The target is a STAS domain-containing protein from Thalassomonas, possibly a single domain of it.

Target sequence: MSQIEFALSAQGGTLSGEFTRHTVPTLAANTIKKLLKNDNAVLDLKAVSGVDTAGLAWLLALVEQAEKARKEVTLKHLPEDLLKLAKLSGVDHFLPIREC

Starting antibody Fv, with heavy (HC) and light (LC) chains each numbered sequentially: VH: DVQLQESGPSLVKPSQTLSLTCSVTGDARISRGLSWIRKFPGNRLEYMGFVGFLADADYNPSLKSRISITRDTSKNQYYLDLNSVTTEDTATYYCANNNARYWGQGTLVTVSA VL: DIVLTQSPATLSVTPGNSVSLSCRASQSVEKRLHWYQQKSHESPRLLIKYATELLSGIPSRFSGSGSGTDFTLSINSVETEDFGMYFCQQMTDENLTFGGGTKLEIK

Predicted complex (target, then binder):
């Protein structure tokens, strides 16, 4: 039984669990809007346990919506497997990754 | 660094389509999308529109019926098409990355019979 | 569209003096306002983002203040390289708009 959970935080939010084609559709439609409510947002991915290209696509959509809204988003603790998928797809340079 | 450069004709006749290219070089991680801005005679700036790296576009409502902004990822190029131009479209056209930190040098386009 | 009114249209200043440039929005843009400098024959240059955040590489004599509808760009001890046009830009929601500009000139 795979799940993904979004929790709002003072600086943005967290995603926990599986981040795949089976769980991404269960995220509320307004998740990105909630995350981008302020001009600077941090999405913490430390608790993400599984990833695929649907998870990557969701992150890319988040980044593009931030760009359209003239807001900034930072990704913390990007899973290594997700970074590998992004590099294979030639899109890793679009991801605003923060090491700490 | 990211470098941007506009190219295209400097003279366009009324009723024709103005077509410009923005070529992007350098570290692509800085360029998550591209905007077109124009400066009219008299120093008035106008935002024309934006296209993101996922090809979603957003346009100034005053131009929406005649503007198209597109991209070609294989060439790192972005395109502006402005249909049905008039002399009032005479301006210097700039491309800029979305956070406006990097701008092209600008290209003057004159619309004249 | 949100209208940005910049004043004065022209500001004459002797180098070494300080100046303030005004940008007023027709409705609240919160802090979503940028300031640009454009010198003759150059592209615009972003100075300040989000009303108050000075970009790296911009001299500390530049500062921004304000929120909502009233914004100010301040230049302490103007230098000869500072002369040119200054524009404010808002990016609230729907359409990005620019102010009409303030020309900062010597004298």

All structures and binding changes described here come from a computational model's assessment of predicted interfaces, not from measurement.

The first variant is HC A28L/G52Y/L54Y. HC A28 has no steady contact, HC G52 grazes the target's E64, and HC L54 packs on L60 and E64 (residues without a chain label are the target's). The variant is predicted to underperform its parent, the starting design, by far. No reliable pose emerges, perhaps because a tyrosine cannot fit where the glycine sat.

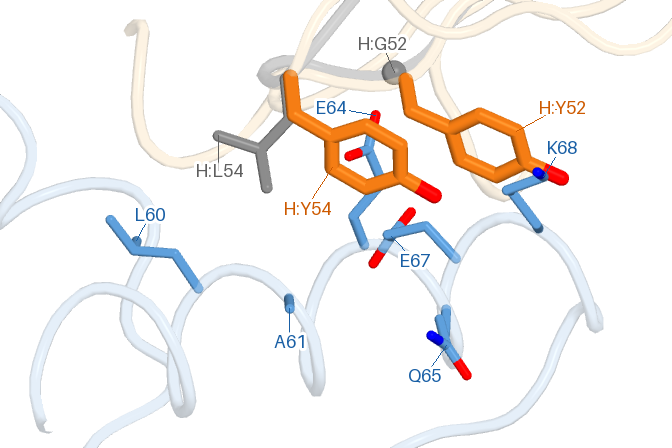
HC L54Y/G52Y laid onto the parent's pose near L60, E64 and K68, with old side chains gray, new ones orange and target residues blue. These views use one predicted model apiece and draw its polar contacts as dashes; the text counts only contacts that most of the models share.

HC F50H/F53I/L54D with LC K49M alters much of CDR-H2. HC F50 rests on E67 and K68, HC F53 on L60, V63, E64 and F94, and HC L54 beside it, while LC K49 pairs with E72. This variant is expected to lose much affinity. Its placement is uncertain, but it plausibly suffers from reduced hydrophobic cover and a new acid near E64.

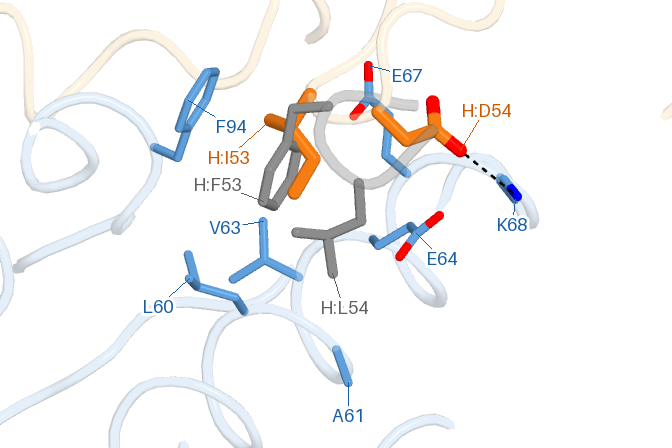
HC F53I/L54D beside L60, V63, E64 and F94.

In HC R29M/R32D/D56T/D58E, HC R29 originally packs on H93, and HC R32 lies against F94 and P96 while forming a salt bridge with E67. Both aspartates sit near K68. Carrying these substitutions, the binder is predicted to bind far worse. The model settles on no pose; reversing the charge that faces E67 is a likely contributor.

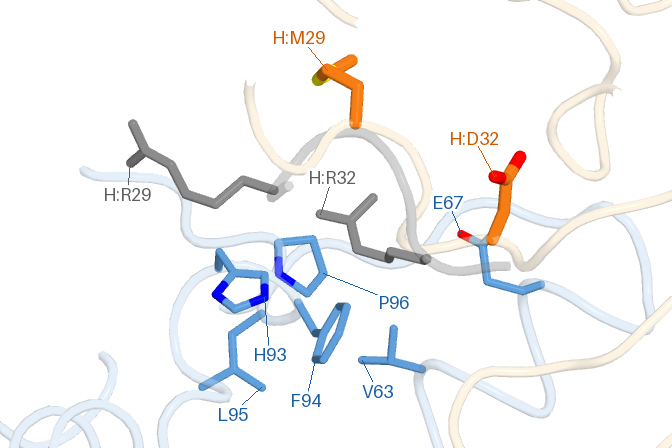
HC R32D/R29M laid onto the parent's pose near E67, H93 and F94.

HC S31V/G33S/D56S replaces a serine that brushes F94, a glycine without steady contacts, and an aspartate whose charge lies close to E64. Predicted recognition of the target improves, and this variant becomes the parent. HC S56 hydrogen-bonds to E64, and HC S33 to E67, which loses a bond from HC N98. Relief of repulsion probably helps, although no substitution is tested alone.

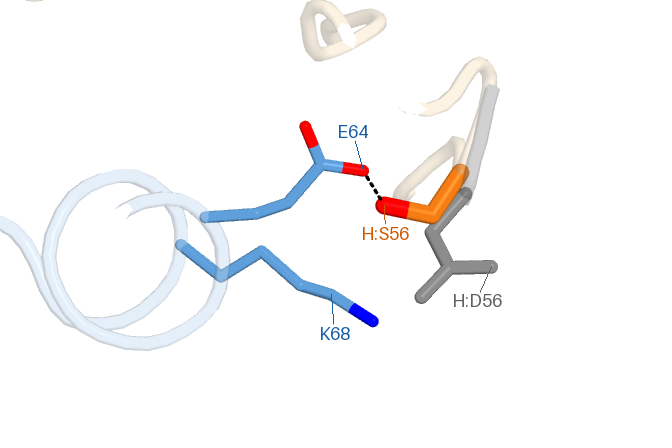
HC D56S beside E64 and K68.

HC R32L/S33H/S56Y with LC R32T changes both new serines, the HC arginine on E67 and F94, and the LC arginine paired with D39. With these installed, the model expects an inferior binder. The pose shifts: HC L32 and HC H33 reach E72, HC Y56 meets E67, and LC T32 loses contact. The arginines may have helped hold the earlier orientation.

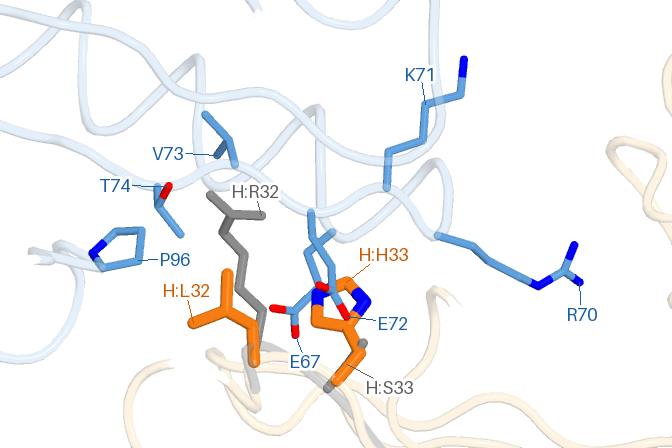
HC R32L/S33H near E67, R70 and E72, with the old binder laid onto the new pose.

The next variant combines HC G52T/N98I with LC M91Q/E94D. HC G52 only skims E64, HC N98 hydrogen-bonds to R70 and the E67 backbone, LC M91 packs on R70, and LC E94 has no steady partner. It outperforms the parent in the prediction and replaces it. HC T52 bonds to E64 and packs on E64 and K68, HC I98 lies against E67 and R70, and LC Q91 bonds to the A69 backbone. Compact branched residues seem to suit the aliphatic stems of these charged side chains.

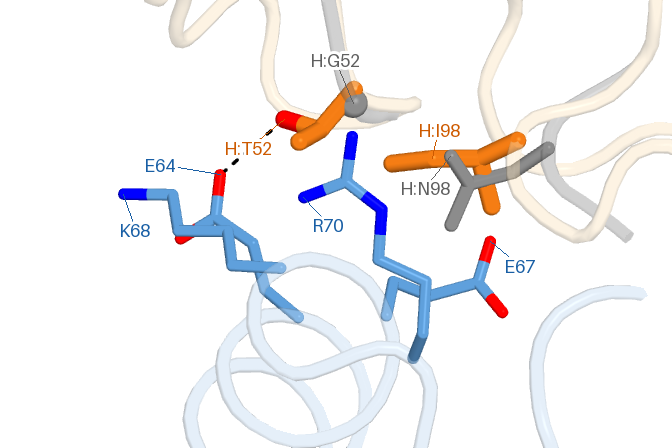
HC N98I/G52T among E64, E67, K68 and R70.

HC R32Y/F50D with LC Q91W removes the arginine bonded to the F94 backbone, the ring on K68 and R70, and the glutamine bonded to A69. Predicted affinity falls sharply. HC Y32 packs on H93 and F94 without the hydrogen bond, and HC I98 leaves R70. HC D50 forms salt bridges with K68 and R70, but these apparently cannot repay the losses.

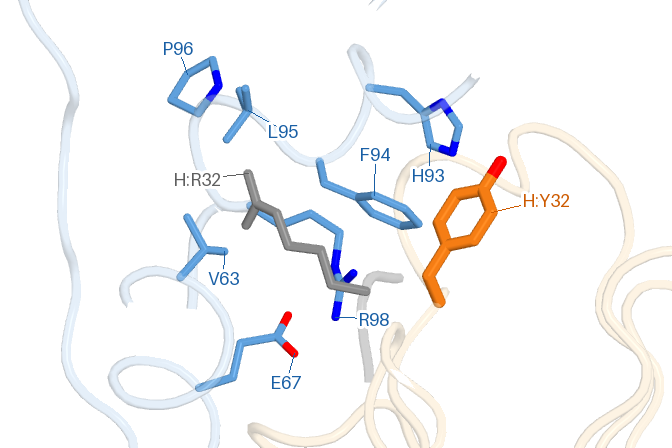
HC R32Y near E67, H93, F94 and P96.

HC R32T/S33D/S56K with LC L96I changes the same arginine, the serines now bonded to E67 and K68, and a leucine at the edge of R70. The binder is modelled as binding far worse than the parent. No dependable pose results, possibly because both new charges face like charges, at E67 and K68.

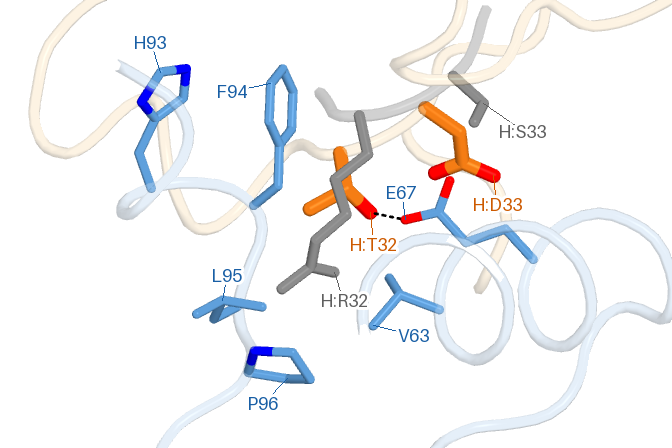
HC R32T/S33D near V63, E67 and F94.

HC S33G/F50I/F53D with LC Y50F removes the hydroxyl at E67, both CDR-H2 rings, and the hydroxyl of a tyrosine that packs on D39 and bonds to the R70 backbone. Computed recognition is much poorer. The pose is unresolved, but aspartate is probably ill suited to the pocket between V63, F94 and acidic E64.

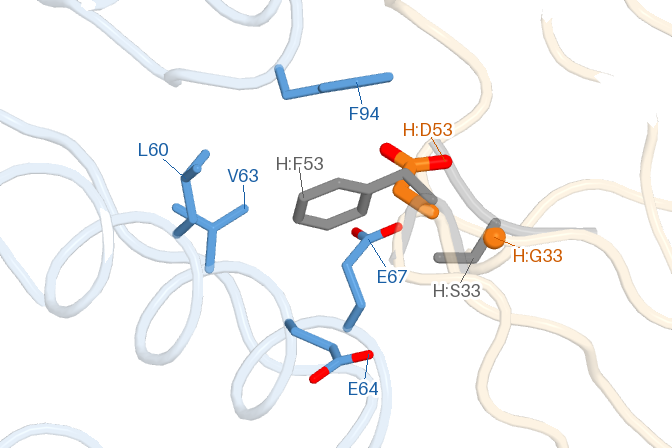
HC F53D/S33G laid onto the parent's pose near V63, E64, E67 and F94.

HC L54Y/I98Y with LC Y50D alters the leucine on E64, the isoleucine on E67 and R70, and the tyrosine on D39. The model expects an equivalent binder, so the parent stays. HC Y54 adds L60 and HC Y98 adds E72, while LC D50 puts like charge near D39. Gains and costs may cancel, and the tolerance of HC Y54 suggests it was not the first variant's main problem.

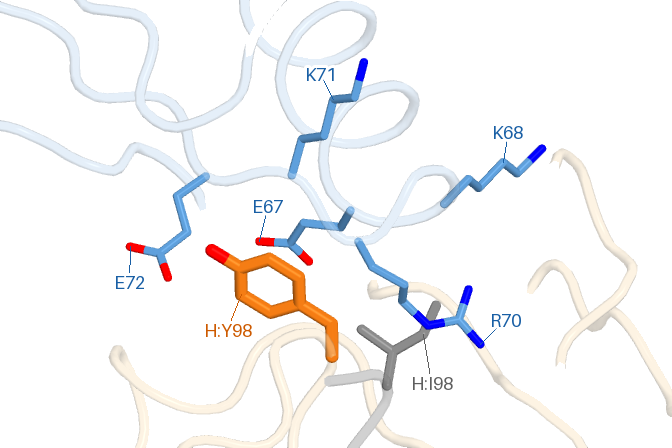
HC I98Y beside E67, R70 and E72.

HC R32Q/F53M/L54M/I98W replaces the arginine and phenylalanine that share F94, the leucine on E64, and the isoleucine on E67 and R70. It is predicted to fall far short of the parent. The methionines both reach F94, but HC Q32 only grazes E67, and HC W98 packs on E72 instead. Weakening several central contacts together is the likely cost.

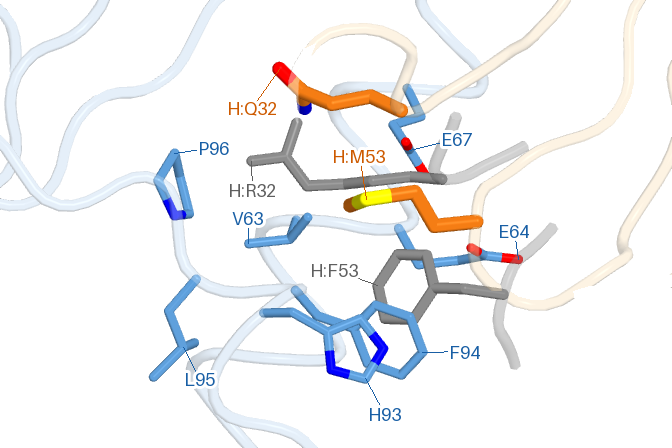
HC F53M/R32Q near V63, E67 and F94.

HC L54I with LC R32Y/L96K changes the leucine on E64, the arginine paired with D39, and the leucine bordering R70. A large loss of affinity is predicted. HC I54 keeps E64, but neither new LC residue holds a contact, and HC Y47 and HC F50 release R70. The lysine's charge may disturb the seat for R70.

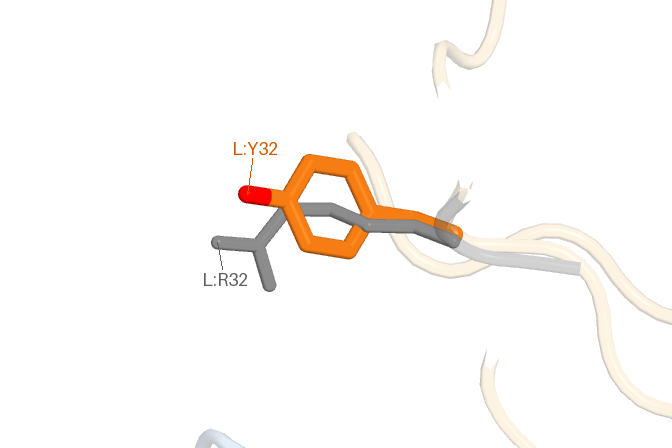
LC R32Y, with the old binder laid onto the new pose and no target residue close enough to draw.

HC A28L/I30L/A100L with LC T92Q involves only residues lacking steady target contacts. Carrying them, the binder is predicted to bind better, and it becomes the parent. HC L28 just reaches H93, while the LC bonds to the A69 and R70 backbones disappear. The contacts do not explain the gain; altered loop support is one possibility.

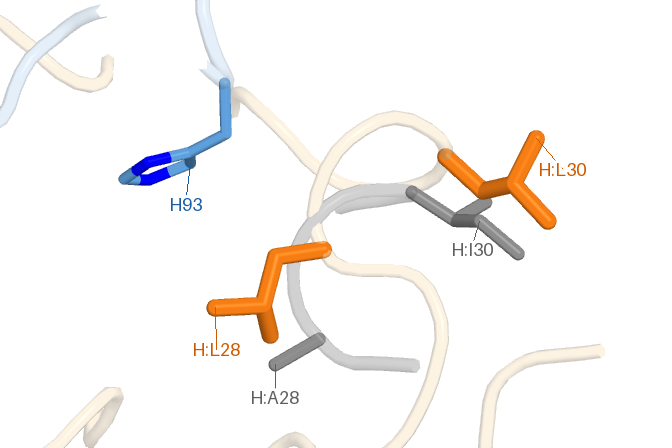
HC A28L/I30L near H93.

HC I98D/N99R with LC Q91Y/L96P changes residues around R70: HC N99 merely borders it, and the others pack on it. Modelled recognition is poorer. HC R99 forms salt bridges with E67 and E72, but HC D98 sets an acid against E67, and HC Y47 loses its bond to R70. These costs seem to outweigh the new pairing.

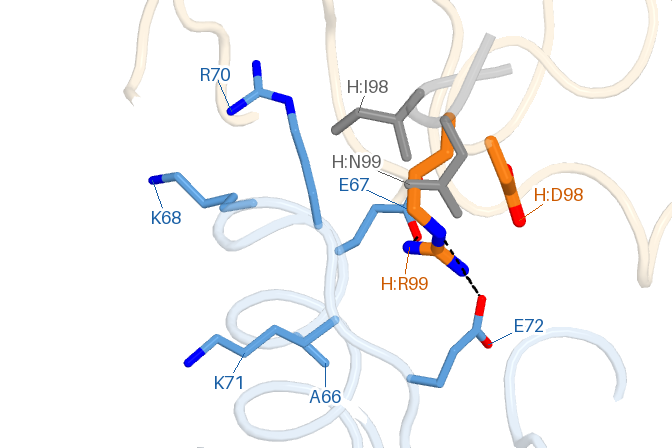
HC N99R/I98D near E67, R70 and E72.

HC L28V/F53M/L54V/S56T replaces the leucine near H93, the hydrophobic pair covering L60 and E64, and the serine bonded to K68. The predicted result is a far inferior binder. HC M53 loses E64, HC V54 loses L60, and HC T56 makes no bond to K68, suggesting that even conservative changes loosen the fit along this helix.

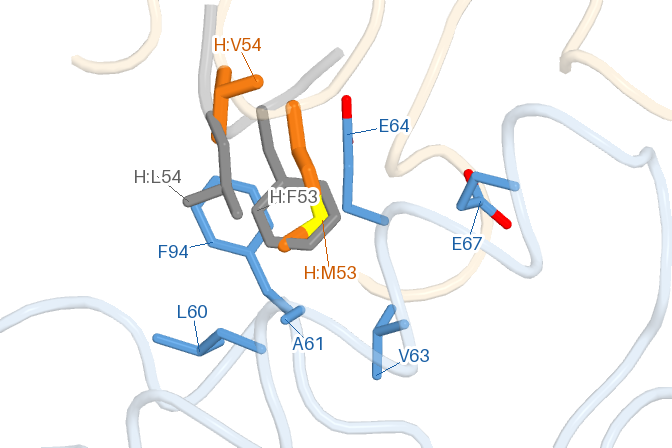
HC F53M/L54V beside L60, V63, E64 and F94.

HC R29G/S33A with LC L96F changes the arginine on H93, the serine bonded to E67, and the leucine on R70. The variant matches the parent in the prediction and is not kept. Contacts with H93 and E67 fade at these positions and the D39 salt bridge is lost, while LC F96 keeps R70 and HC R71 reaches F94. The lost interactions appear dispensable or compensated.

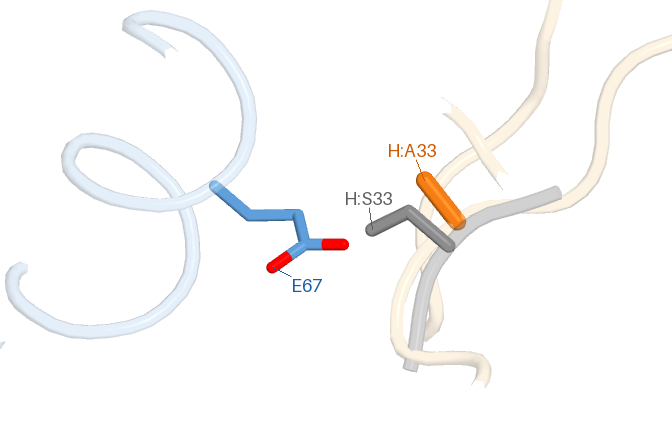
HC S33A beside E67.

HC R29F/L54F/S56L/I98L replaces residues contacting H93, L60 and E64, K68, and E67 and R70, respectively. It is expected to lose much affinity. HC F29 moves to the target's P96, R98 and C100, HC L56 packs on K68 without a hydrogen bond, and HC L98 lets go of R70. HC R32 also loses E67 and its bond to F94, so peripheral packing probably comes at the center's expense.

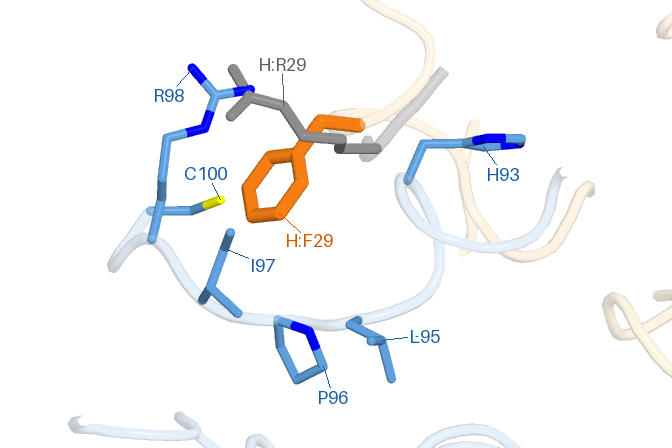
HC R29F near the target's H93, P96, R98 and C100.

The best design carries HC A28L/I30L/S31V/G33S/G52T/D56S/N98I/A100L and LC M91Q/T92Q/E94D. It is predicted to bind far better than the start, with a confidently modelled interface.

Final sequence: VH: DVQLQESGPSLVKPSQTLSLTCSVTGDLRLVRSLSWIRKFPGNRLEYMGFVTFLASADYNPSLKSRISITRDTSKNQYYLDLNSVTTEDTATYYCANINLRYWGQGTLVTVSA VL: DIVLTQSPATLSVTPGNSVSLSCRASQSVEKRLHWYQQKSHESPRLLIKYATELLSGIPSRFSGSGSGTDFTLSINSVETEDFGMYFCQQQQDDNLTFGGGTKLEIK

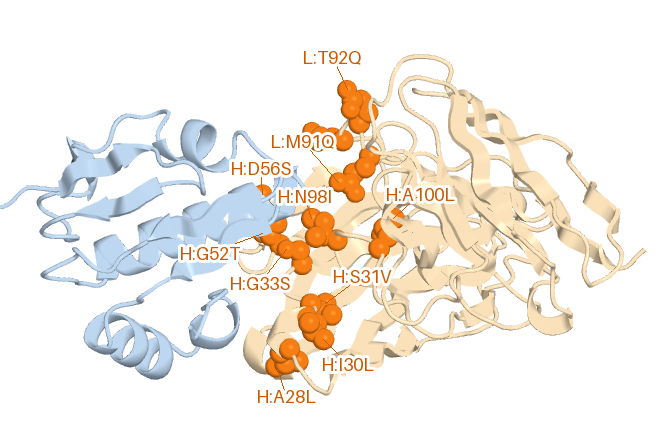
The final complex, with the target pale blue, the binder pale orange, and side chains that differ from the start as orange spheres.

The predictions favor a binder that covers the L60–K68 helix, neighboring F94, and the loop residue R70. They favor phenylalanine at HC 53 against L60, V63 and F94, a sizeable hydrophobic residue at HC 54, and phenylalanine at HC 50 over K68. Arginine at HC 32 spans E67, F94 and P96. Small neutral hydroxyl residues suit HC 52 and HC 56, facing E64 and K68, and serine or alanine serves at HC 33. R70 is best enclosed by uncharged residues, such as isoleucine or tyrosine at HC 98 and leucine or phenylalanine at LC 96, with arginine retained at LC 32 near D39.

The predictions disfavor acids facing E64 or E67, bulky residues at HC 52 or HC 56, and trading central packing for salt bridges or peripheral contacts. Because every variant combines substitutions, each of these preferences remains an inference.